# Reshaping a minibinder against the endoribonuclease YbeY

Our target is the endoribonuclease YbeY from Clostridia, or possibly one domain of it: MLKVFVSADNVSVTRRYRKAAVRAAKAAAKAEGKKGRLKVNVLFTEGDSIRSLNRRFRGRDEETDVLSFPSEEKHFLGDIALSLPRAQRQAAEYCHTTEREIAFLVAHSMLHLFGYDHETERDEEKMRERQREILDKAGYRR

Our starting design is a helical minibinder of 87 residues: SAAAEAEERLERVIDEYAAKAKKKKDPKEFADSFALVAIMIRMEYTELLREGDVSKKALRKIYKKARRRILEYAEEVSGGPAEFWEL

Predicted structure:
């Protein structure tokens, strides 16, 4: 059973946004057959803070939409940092709800925490398939 | 020593955050910022593990001390335990 912690840094997170993150994370864990007591943290933040994390731990001084940080601890998958303003802009650009964009970004990050990679075309295809399944199960279609 | 240096690195992250937080008078902004610092501390701990200069056992003790210090600050500001710190 996955416990999802949701926190915020300089952003307001509505109940709908929190729900989207929790549903996507739980759907991802279920889709991957993860059992036992697992935990994940989802931090909603803004462009300056996520840029700072990206610079400090990835060597990239630039804004991004989401970062995932795997944990070395047995029952803690890791941290997902998500830029709410960037997700809002992307949702508008892609003509879907912010909730759906949040769910997409969280599902993507969960797959990375589970060890999916997209260095090859095959890995990318597998990852896209799993993300579609997760979004369907979480109730966030197109 | 290597262990002392590792502890100093984690304390430096906390001290950098504390200096910035003192300029914020809103308790909510201060409490929200602890989630960011927790990520930074976990990532610094992961880097220290990968470097291999300090045993995993010693590093875990140092990390738990840093985590407790952050939790104490967060609880003082919020008036209760922060659920995301159960780890």
């Amino acid at each position: 059973m996955l416990k999802v912690f949701v926190s915020a840094d300089n952003v307001s997170v509505t109940r709908r946004y929190r729900k989207a993150a929790v549903r996507a994370a739980k759907a991802a864990a279920k889709a991957e057959g993860k059992k036992g007591r697992l935990k994940v943290n989802v931090l909603f933040t803004e462009g300056d803070s996520i840029r700072s994390l990206n610079r400090r731990f990835r060597g990239r001084d630039e804004e991004t939409d989401v970062l995932s940080f795997p944990s070395e601890e047995k029952h803690f998958l890791g941290d997902i940092a998500l830029s709410l303003p960037r997700a809002q802009r992307q949702a508008a650009e892609y003509c879907h709800t912010t909730e759906r964009e949040i769910a997409f970004l969280v599902a993507h990050s969960m797959l990375h925490l589970f060890g999916y990679d997209h260095e090859t075309e095959r890995d990318e295809e597998k990852m896209r398939e799993r993300q579609r399944e997760i979004l369907d199960k979480a109730g966030y279609r197109r | 020593s290597a262990a002392a240096e590792a502890e100093e690195r984690l304390e430096r992250v906390i001290d950098e955050y504390a200096a910035k937080a003192k300029k914020k008078k809103d308790p909510k902004e201060f409490a929200d910022s602890f989630a960011l610092v927790a990520i930074m501390i976990r990532m610094e701990y992961t880097e220290l593990l990968r470097e291999g200069d300090v045993s995993k056992k010693a590093l875990r003790k140092i990390y738990k001390k840093a985590r407790r210090r952050i939790l104490e600050y967060a609880e003082e500001v919020s008036g209760g335990p922060a659920e995301f710190w159960e780890l």

Let's begin with the site. The target's strands present Phe5, Ser7, Ala8, Leu43, Phe69 and Phe76, with the acidic Asp79 among them. A target helix adds Ser52, Leu53, Arg56 and Phe57, and a loop carries Glu72 and Glu73. The binder lays its second helix across this surface, while its third helix and its tail make further contacts.

None of these binders has been made or tested; every structure and outcome is a prediction. I compare each mutant with the parent, meaning the best design so far.

## The target's strands and acidic loop

We first try E16D+R42K, and binding to the target drops, per the model. In the parent, Arg42 of the second helix rests on the target's Phe76 and forms a salt bridge with its Asp79. Lysine keeps the packing but loses the bridge. In the binder's first helix, Glu16 only grazes the target's Arg56, and the shorter aspartate has no lasting contact. Contacts with the target's Glu72, Lys3 and Lys39 also go. I suspect the lost bridge to Asp79, but we cannot separate the two substitutions.

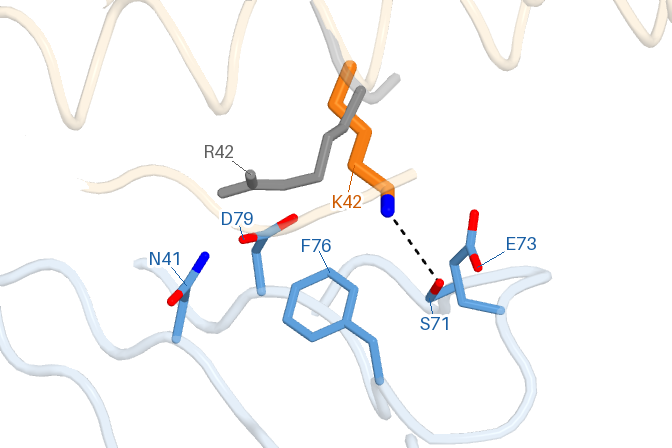
R42K is shown with the old side chain in gray, the new one in orange, and target residues, including Phe76 and Asp79, in blue. In every panel, a dashed line is a polar contact in that particular model; some don't hold up in repeat predictions, and the text doesn't count them.

Computationally, the binder carrying T46A binds comparably to the parent. Thr46, in the second helix, only brushes the target's Pro70 and Glu72, and alanine makes no consistent contact. There seems to be little to lose here, and the parent stays.

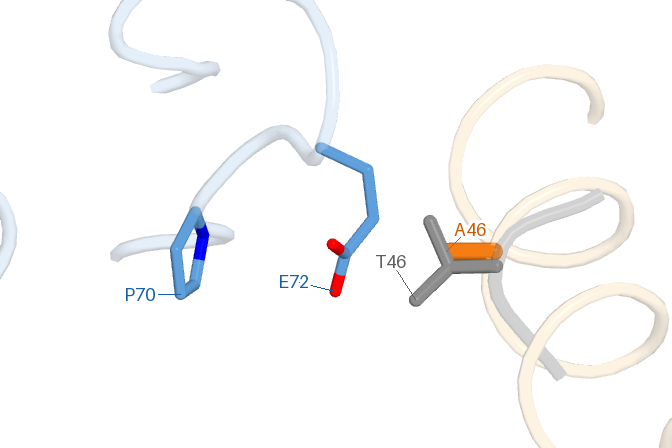
T46A is shown beside the target's Pro70 and Glu72.

Here's my read on L87I: probably no real difference in predicted affinity. Leu87, the binder's last residue, lies against the target's Lys39 and Phe76. Isoleucine, equally large but differently branched, retains only Phe76, which suggests that the Lys39 contact is dispensable. We keep leucine.

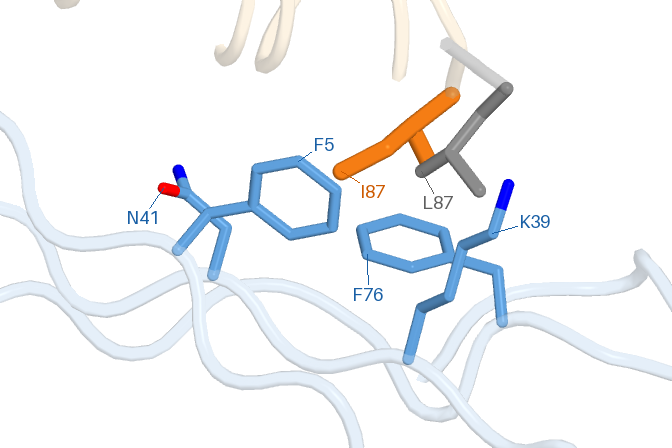
L87I is shown with the target's Phe5, Lys39, Asn41 and Phe76.

## The hydrophobic center

The mutant V13W+I39S classifies as affinity-reducing in the prediction. The parent's Ile39, in the second helix, nestles against the target's Leu43, Phe69 and Asp79, while its Val13, in the first helix, hardly reaches the target's Arg56. The mutant cannot be placed reliably on the target, so we have no new contacts to read. A small polar serine may give up hydrophobic packing, though the bulky tryptophan could also be responsible.

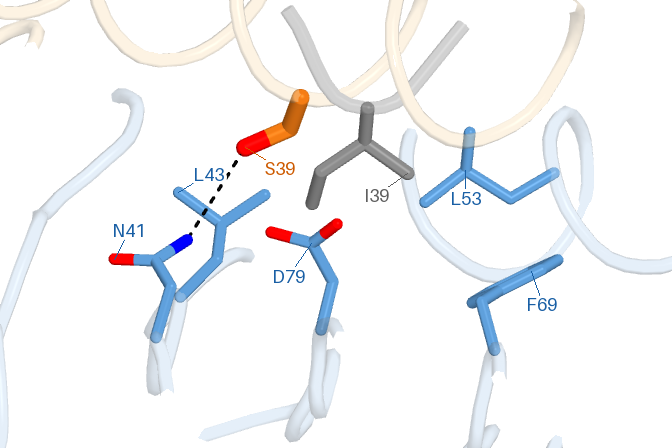
I39S is shown among the target's Leu43, Leu53, Phe69 and Asp79.

We try I39Y alone, and modelled binding drops sharply. Again no dependable bound arrangement emerges, but this time a single substitution is responsible. My inference is that the space isoleucine fills, by the target's Leu43, Phe69 and Asp79, cannot take a long, rigid aromatic side chain.

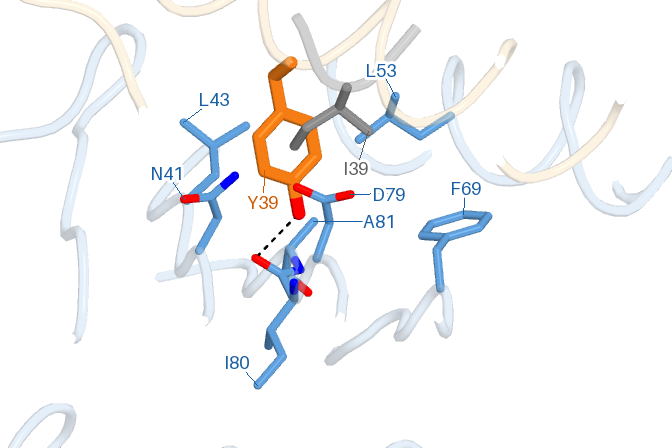
I39Y is shown with target residues including Leu43, Leu53, Phe69 and Asp79.

Computationally, the binder carrying M40K+M43F binds far less favorably than the parent. Both methionines belong to the second helix: Met40 leans on the target's Arg56 and Phe57, and Met43 on the target's Phe57 and Phe69. The mutant's position is too uncertain to show what replaces these contacts. Lysine would bring positive charge near an arginine, and phenylalanine might crowd the target's rings; either could hurt. Our parent is still the starting design.

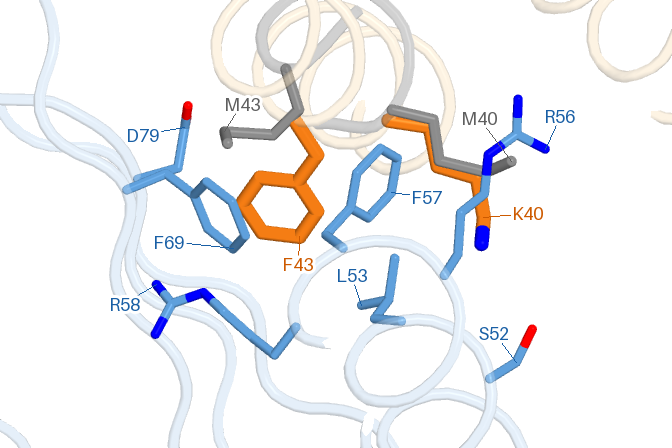
M40K+M43F is shown with target residues including Arg56, Phe57 and Phe69.

## The strand around the target's Phe5, and the target helix

My read on E86K is that predicted affinity probably doesn't change. In the binder's tail, Glu86 pairs with the target's Lys3 and lies on its Phe5. Lysine gives up both and merely skims the target's Lys39. Since even a charge reversal is tolerated, these tail contacts appear to contribute little. We keep glutamate.

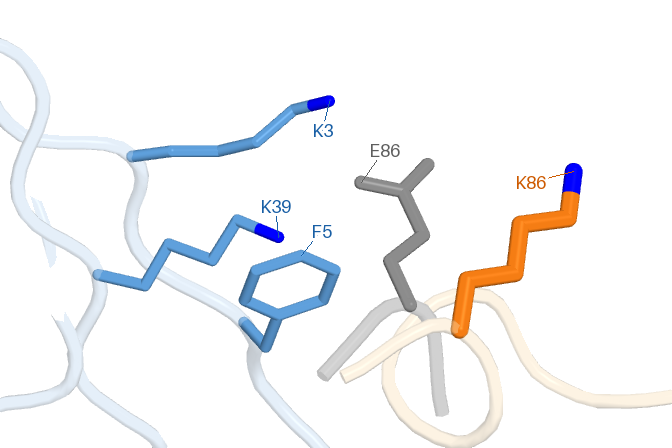
E86K is shown near the target's Lys3, Phe5 and Lys39.

The prediction classes A35P+M40A as affinity-enhancing. In the second helix, Ala35 only lightly touches the target's Ser7 and Leu43, whereas proline settles against that serine. The binder's new Ala40 still meets the target's Phe57 but lets go of its Arg56. Elsewhere, binder Tyr17 gains a hydrogen bond to target Ser52, binder Leu36 meets target Ser49, and binder Arg50 forms a salt bridge with target Glu72. The binder's Ile39 and Glu86 lose their respective links to the target's Phe69 and Lys3.

Perhaps trimming methionine lets the helix seat differently, or perhaps the proline ring supplies useful packing. The credit belongs to the pair, and both go into the new parent.

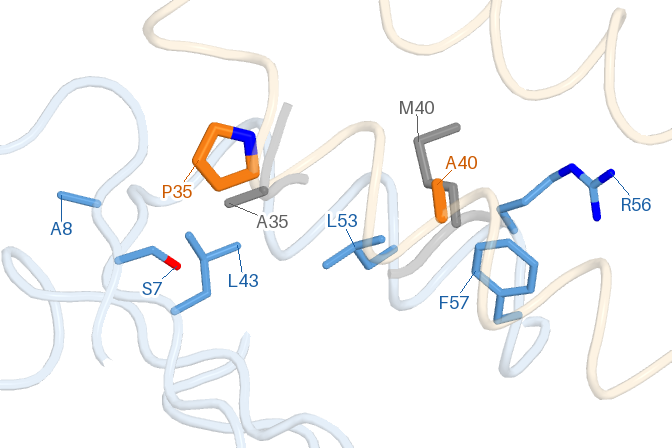
A35P+M40A is shown with target residues including Ser7, Ala8, Arg56 and Phe57.

## The polar rim

We try K20I, and binding holds steady, per the model. Lys20, in the first helix, has no persistent partner in this parent, and isoleucine only just reaches the target's Ser52. A hydrophobic side chain presumably finds little to bury on this polar stretch, and we leave it behind.

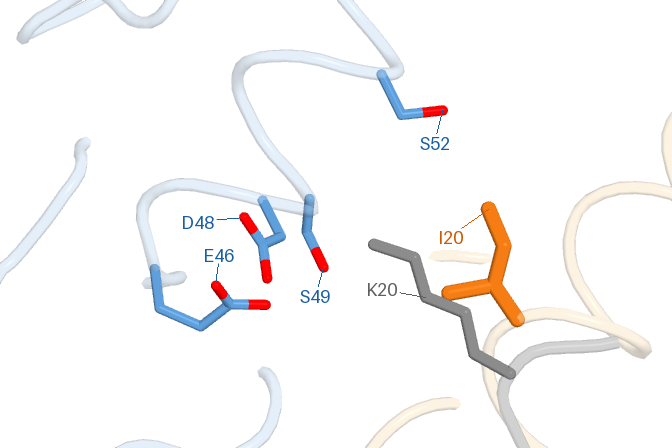
K20I is shown near the target's Glu46, Asp48, Ser49 and Ser52.

In the computation, the binder carrying K24V+R50H binds less well than the parent. Valine removes the faint contact between the binder's loop residue Lys24 and the target's Asn10. In the second helix, replacing Arg50 with histidine turns a salt bridge to the target's Glu72 into a hydrogen bond. Binder Ile39 gains packing against the target's Leu53 and Phe69, evidently without compensating. A shorter, mostly neutral histidine is plausibly a poorer partner for glutamate, though valine may share the blame.

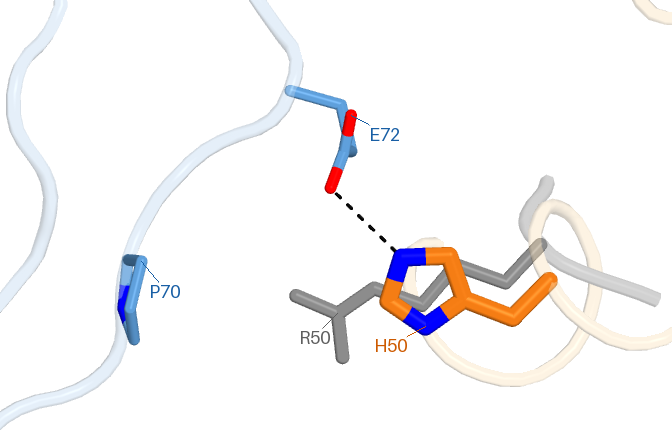
R50H is shown beside the target's Pro70 and Glu72.

Here's my read on S33A+R42K+R50E: probably a large loss in predicted affinity. All three sit in the second helix. Ser33 grazes the target's Asp9 and Asn10, and alanine grazes only the aspartate. Lysine at binder position 42 now keeps the bridge to the target's Asp79 but loses its Phe76. Glutamate at position 50 abandons the bridge to the target's Glu72, as we might expect of like charges.

The whole binder shifts, too. Its Ile39 reaches target Phe69 and its Arg67 pairs with target Glu73, while its Leu36 and Leu49 come off target Asp9 and Glu72. Charge repulsion is a reasonable suspect, but it isn't isolated. The parent stands.

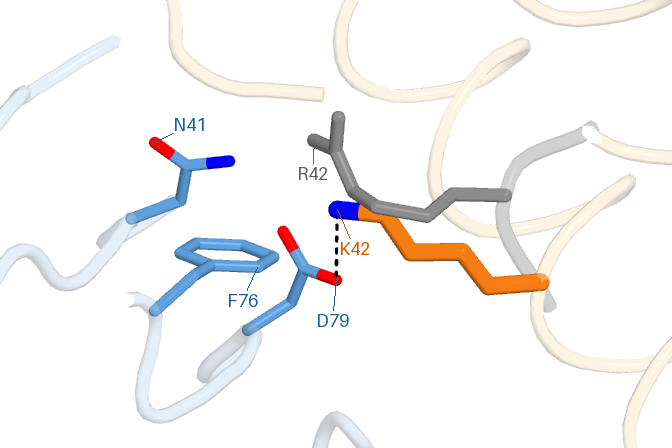
R42K is shown with the target's Asn41, Phe76 and Asp79.

## The target's aromatic patch and Asn10 loop

The mutant M43V falls in the affinity-enhancing class, by prediction. Valine sits against the same target rings as methionine, Phe57 and Phe69. The visible gain comes farther along the second helix, where Arg50 adds a hydrogen bond to the backbone of the target's Pro70 and lies against its Glu72. I infer that a compact hydrophobic side chain satisfies the aromatic patch while letting the helix fit more closely. M43V joins the parent.

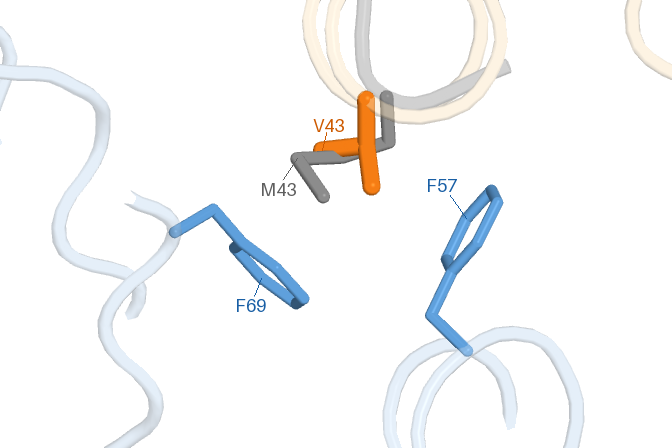
M43V is shown against the target's Phe57 and Phe69.

We try K24R, and modelled binding stays about level. In the current parent, the loop residue Lys24 hydrogen-bonds to the target's Asn10. Arginine keeps that bond, adds packing on the same residue and forms a salt bridge with the target's Asp9. These richer contacts don't explain the flat result, and we retain lysine.

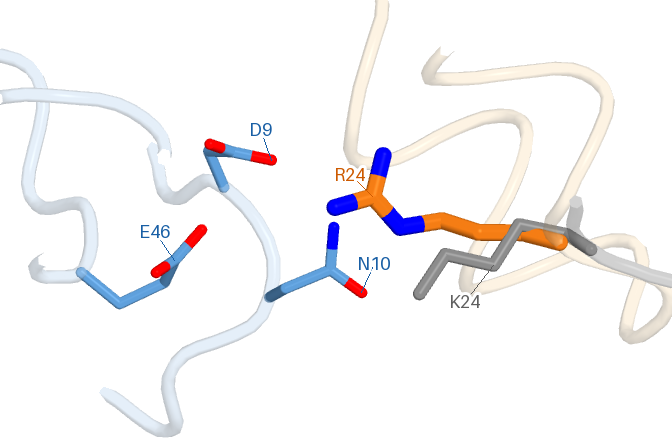
K24R is shown with the target's Asp9, Asn10 and Glu46.

Computationally, the binder carrying V13F+A40G binds less favorably than the parent. At binder position 13, phenylalanine turns a glancing contact with the target's Arg56 into packing against both Arg56 and Phe57. Glycine at position 40, however, scarcely touches the Phe57 ring that alanine rests on. The binder's Tyr17 also loses its hydrogen bonding to target Ser52 and its packing on target Leu53. The new ring may displace that tyrosine, or glycine may loosen the second helix. Neither substitution is kept.

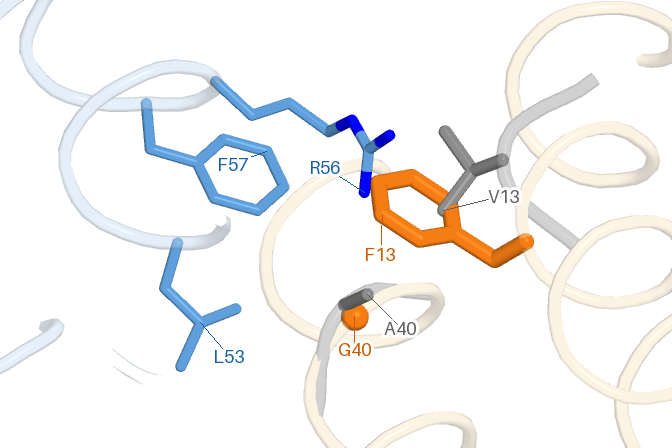
V13F+A40G is shown with the target's Leu53, Arg56 and Phe57.

## From the target helix to the acidic loop

My read on Y17F+I39V+K56R is a probable gain in predicted affinity. In the first helix, Tyr17 hydrogen-bonds to the target's Ser52 and rests on its Leu53. Phenylalanine, lacking the hydroxyl, instead lies broadly across the target's Ser52, Leu53, Arg56 and Phe57. Valine at binder position 39 preserves isoleucine's contacts with the target's Leu43 and Asp79.

In the binder's third helix, Lys56 hardly reaches the target's Glu73, while arginine forms a salt bridge with it. Binder Pro35 also picks up target Ala8. Both the wider packing and the added charge pair could help, and all three substitutions go forward together.

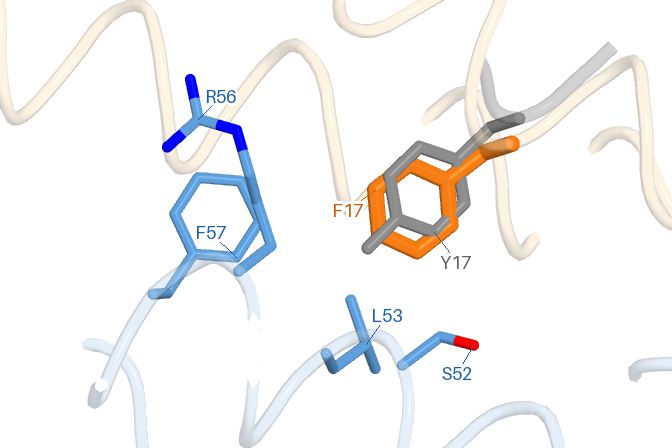
Y17F is shown against the target's Ser52, Leu53, Arg56 and Phe57.

The prediction classes R42F+R50E+R60I as strongly affinity-reducing. The parent's Arg42 and Arg50, in the second helix, and Arg60, in the third, pair with the target's Asp79, Glu72 and Glu73, respectively. None of the replacements is positive, and the mutant has no trustworthy placement on the target. Lost charge complementarity is the likely reason, though I cannot divide the damage among the positions.

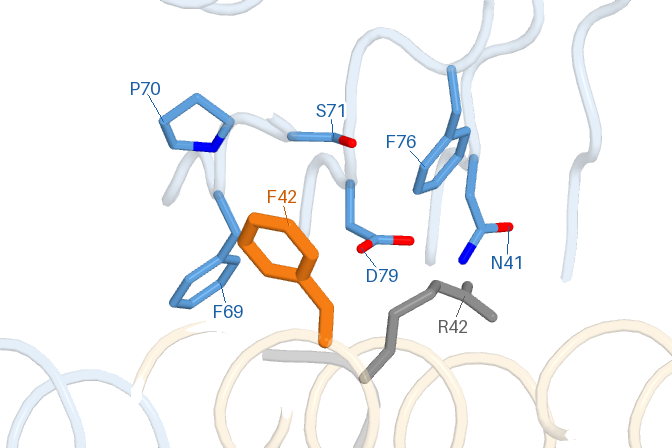
R42F is shown with target residues including Phe69, Phe76 and Asp79.

## The interface as a whole

The best design carries Y17F+A35P+I39V+M40A+M43V+K56R. It is predicted to bind far better than the starting design, with a confidently modelled interface.

Here is its sequence: SAAAEAEERLERVIDEFAAKAKKKKDPKEFADSFPLVAVAIRVEYTELLREGDVSRKALRKIYKKARRRILEYAEEVSGGPAEFWEL

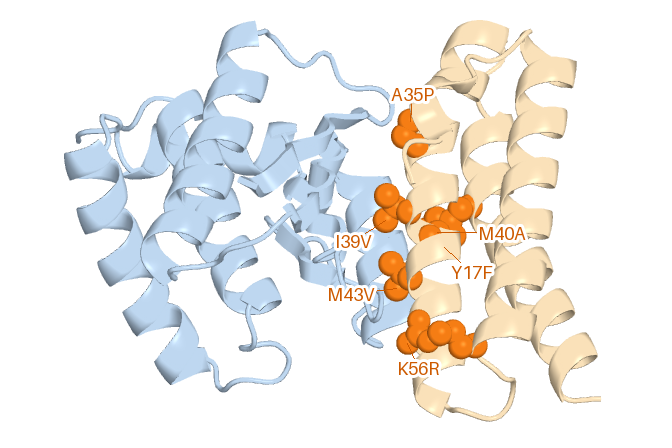
The final complex is shown with the target in pale blue, the binder in pale orange, and side chains that differ from the start as orange spheres.

So what does this target want? At the center, the predictions favor compact nonpolar side chains on the binder's second helix: Val39 against target Leu43 and Asp79, Ala40 against target Phe57, and Val43 against target Phe57 and Phe69. Beside them, the binder's Pro35 covers target Ser7 and Ala8, while its Leu36 and Phe17 cover the target helix. Of the retained substitutions, only M43V shows its benefit alone.

Around that center, the predictions favor arginines facing the target's acids: binder position 42 toward Asp79, position 50 toward Glu72, and positions 56 and 60 toward Glu73. They are largely indifferent to the single substitutions tried at binder positions 20, 24, 46, 86 and 87.

The clearest thing to avoid is tyrosine at binder position 39. On the less direct evidence of combined substitutions, the predictions also disfavor serine there, aromatic bulk at 13 or 43, lysine or glycine at 40, and replacing the arginines that face the target's acids.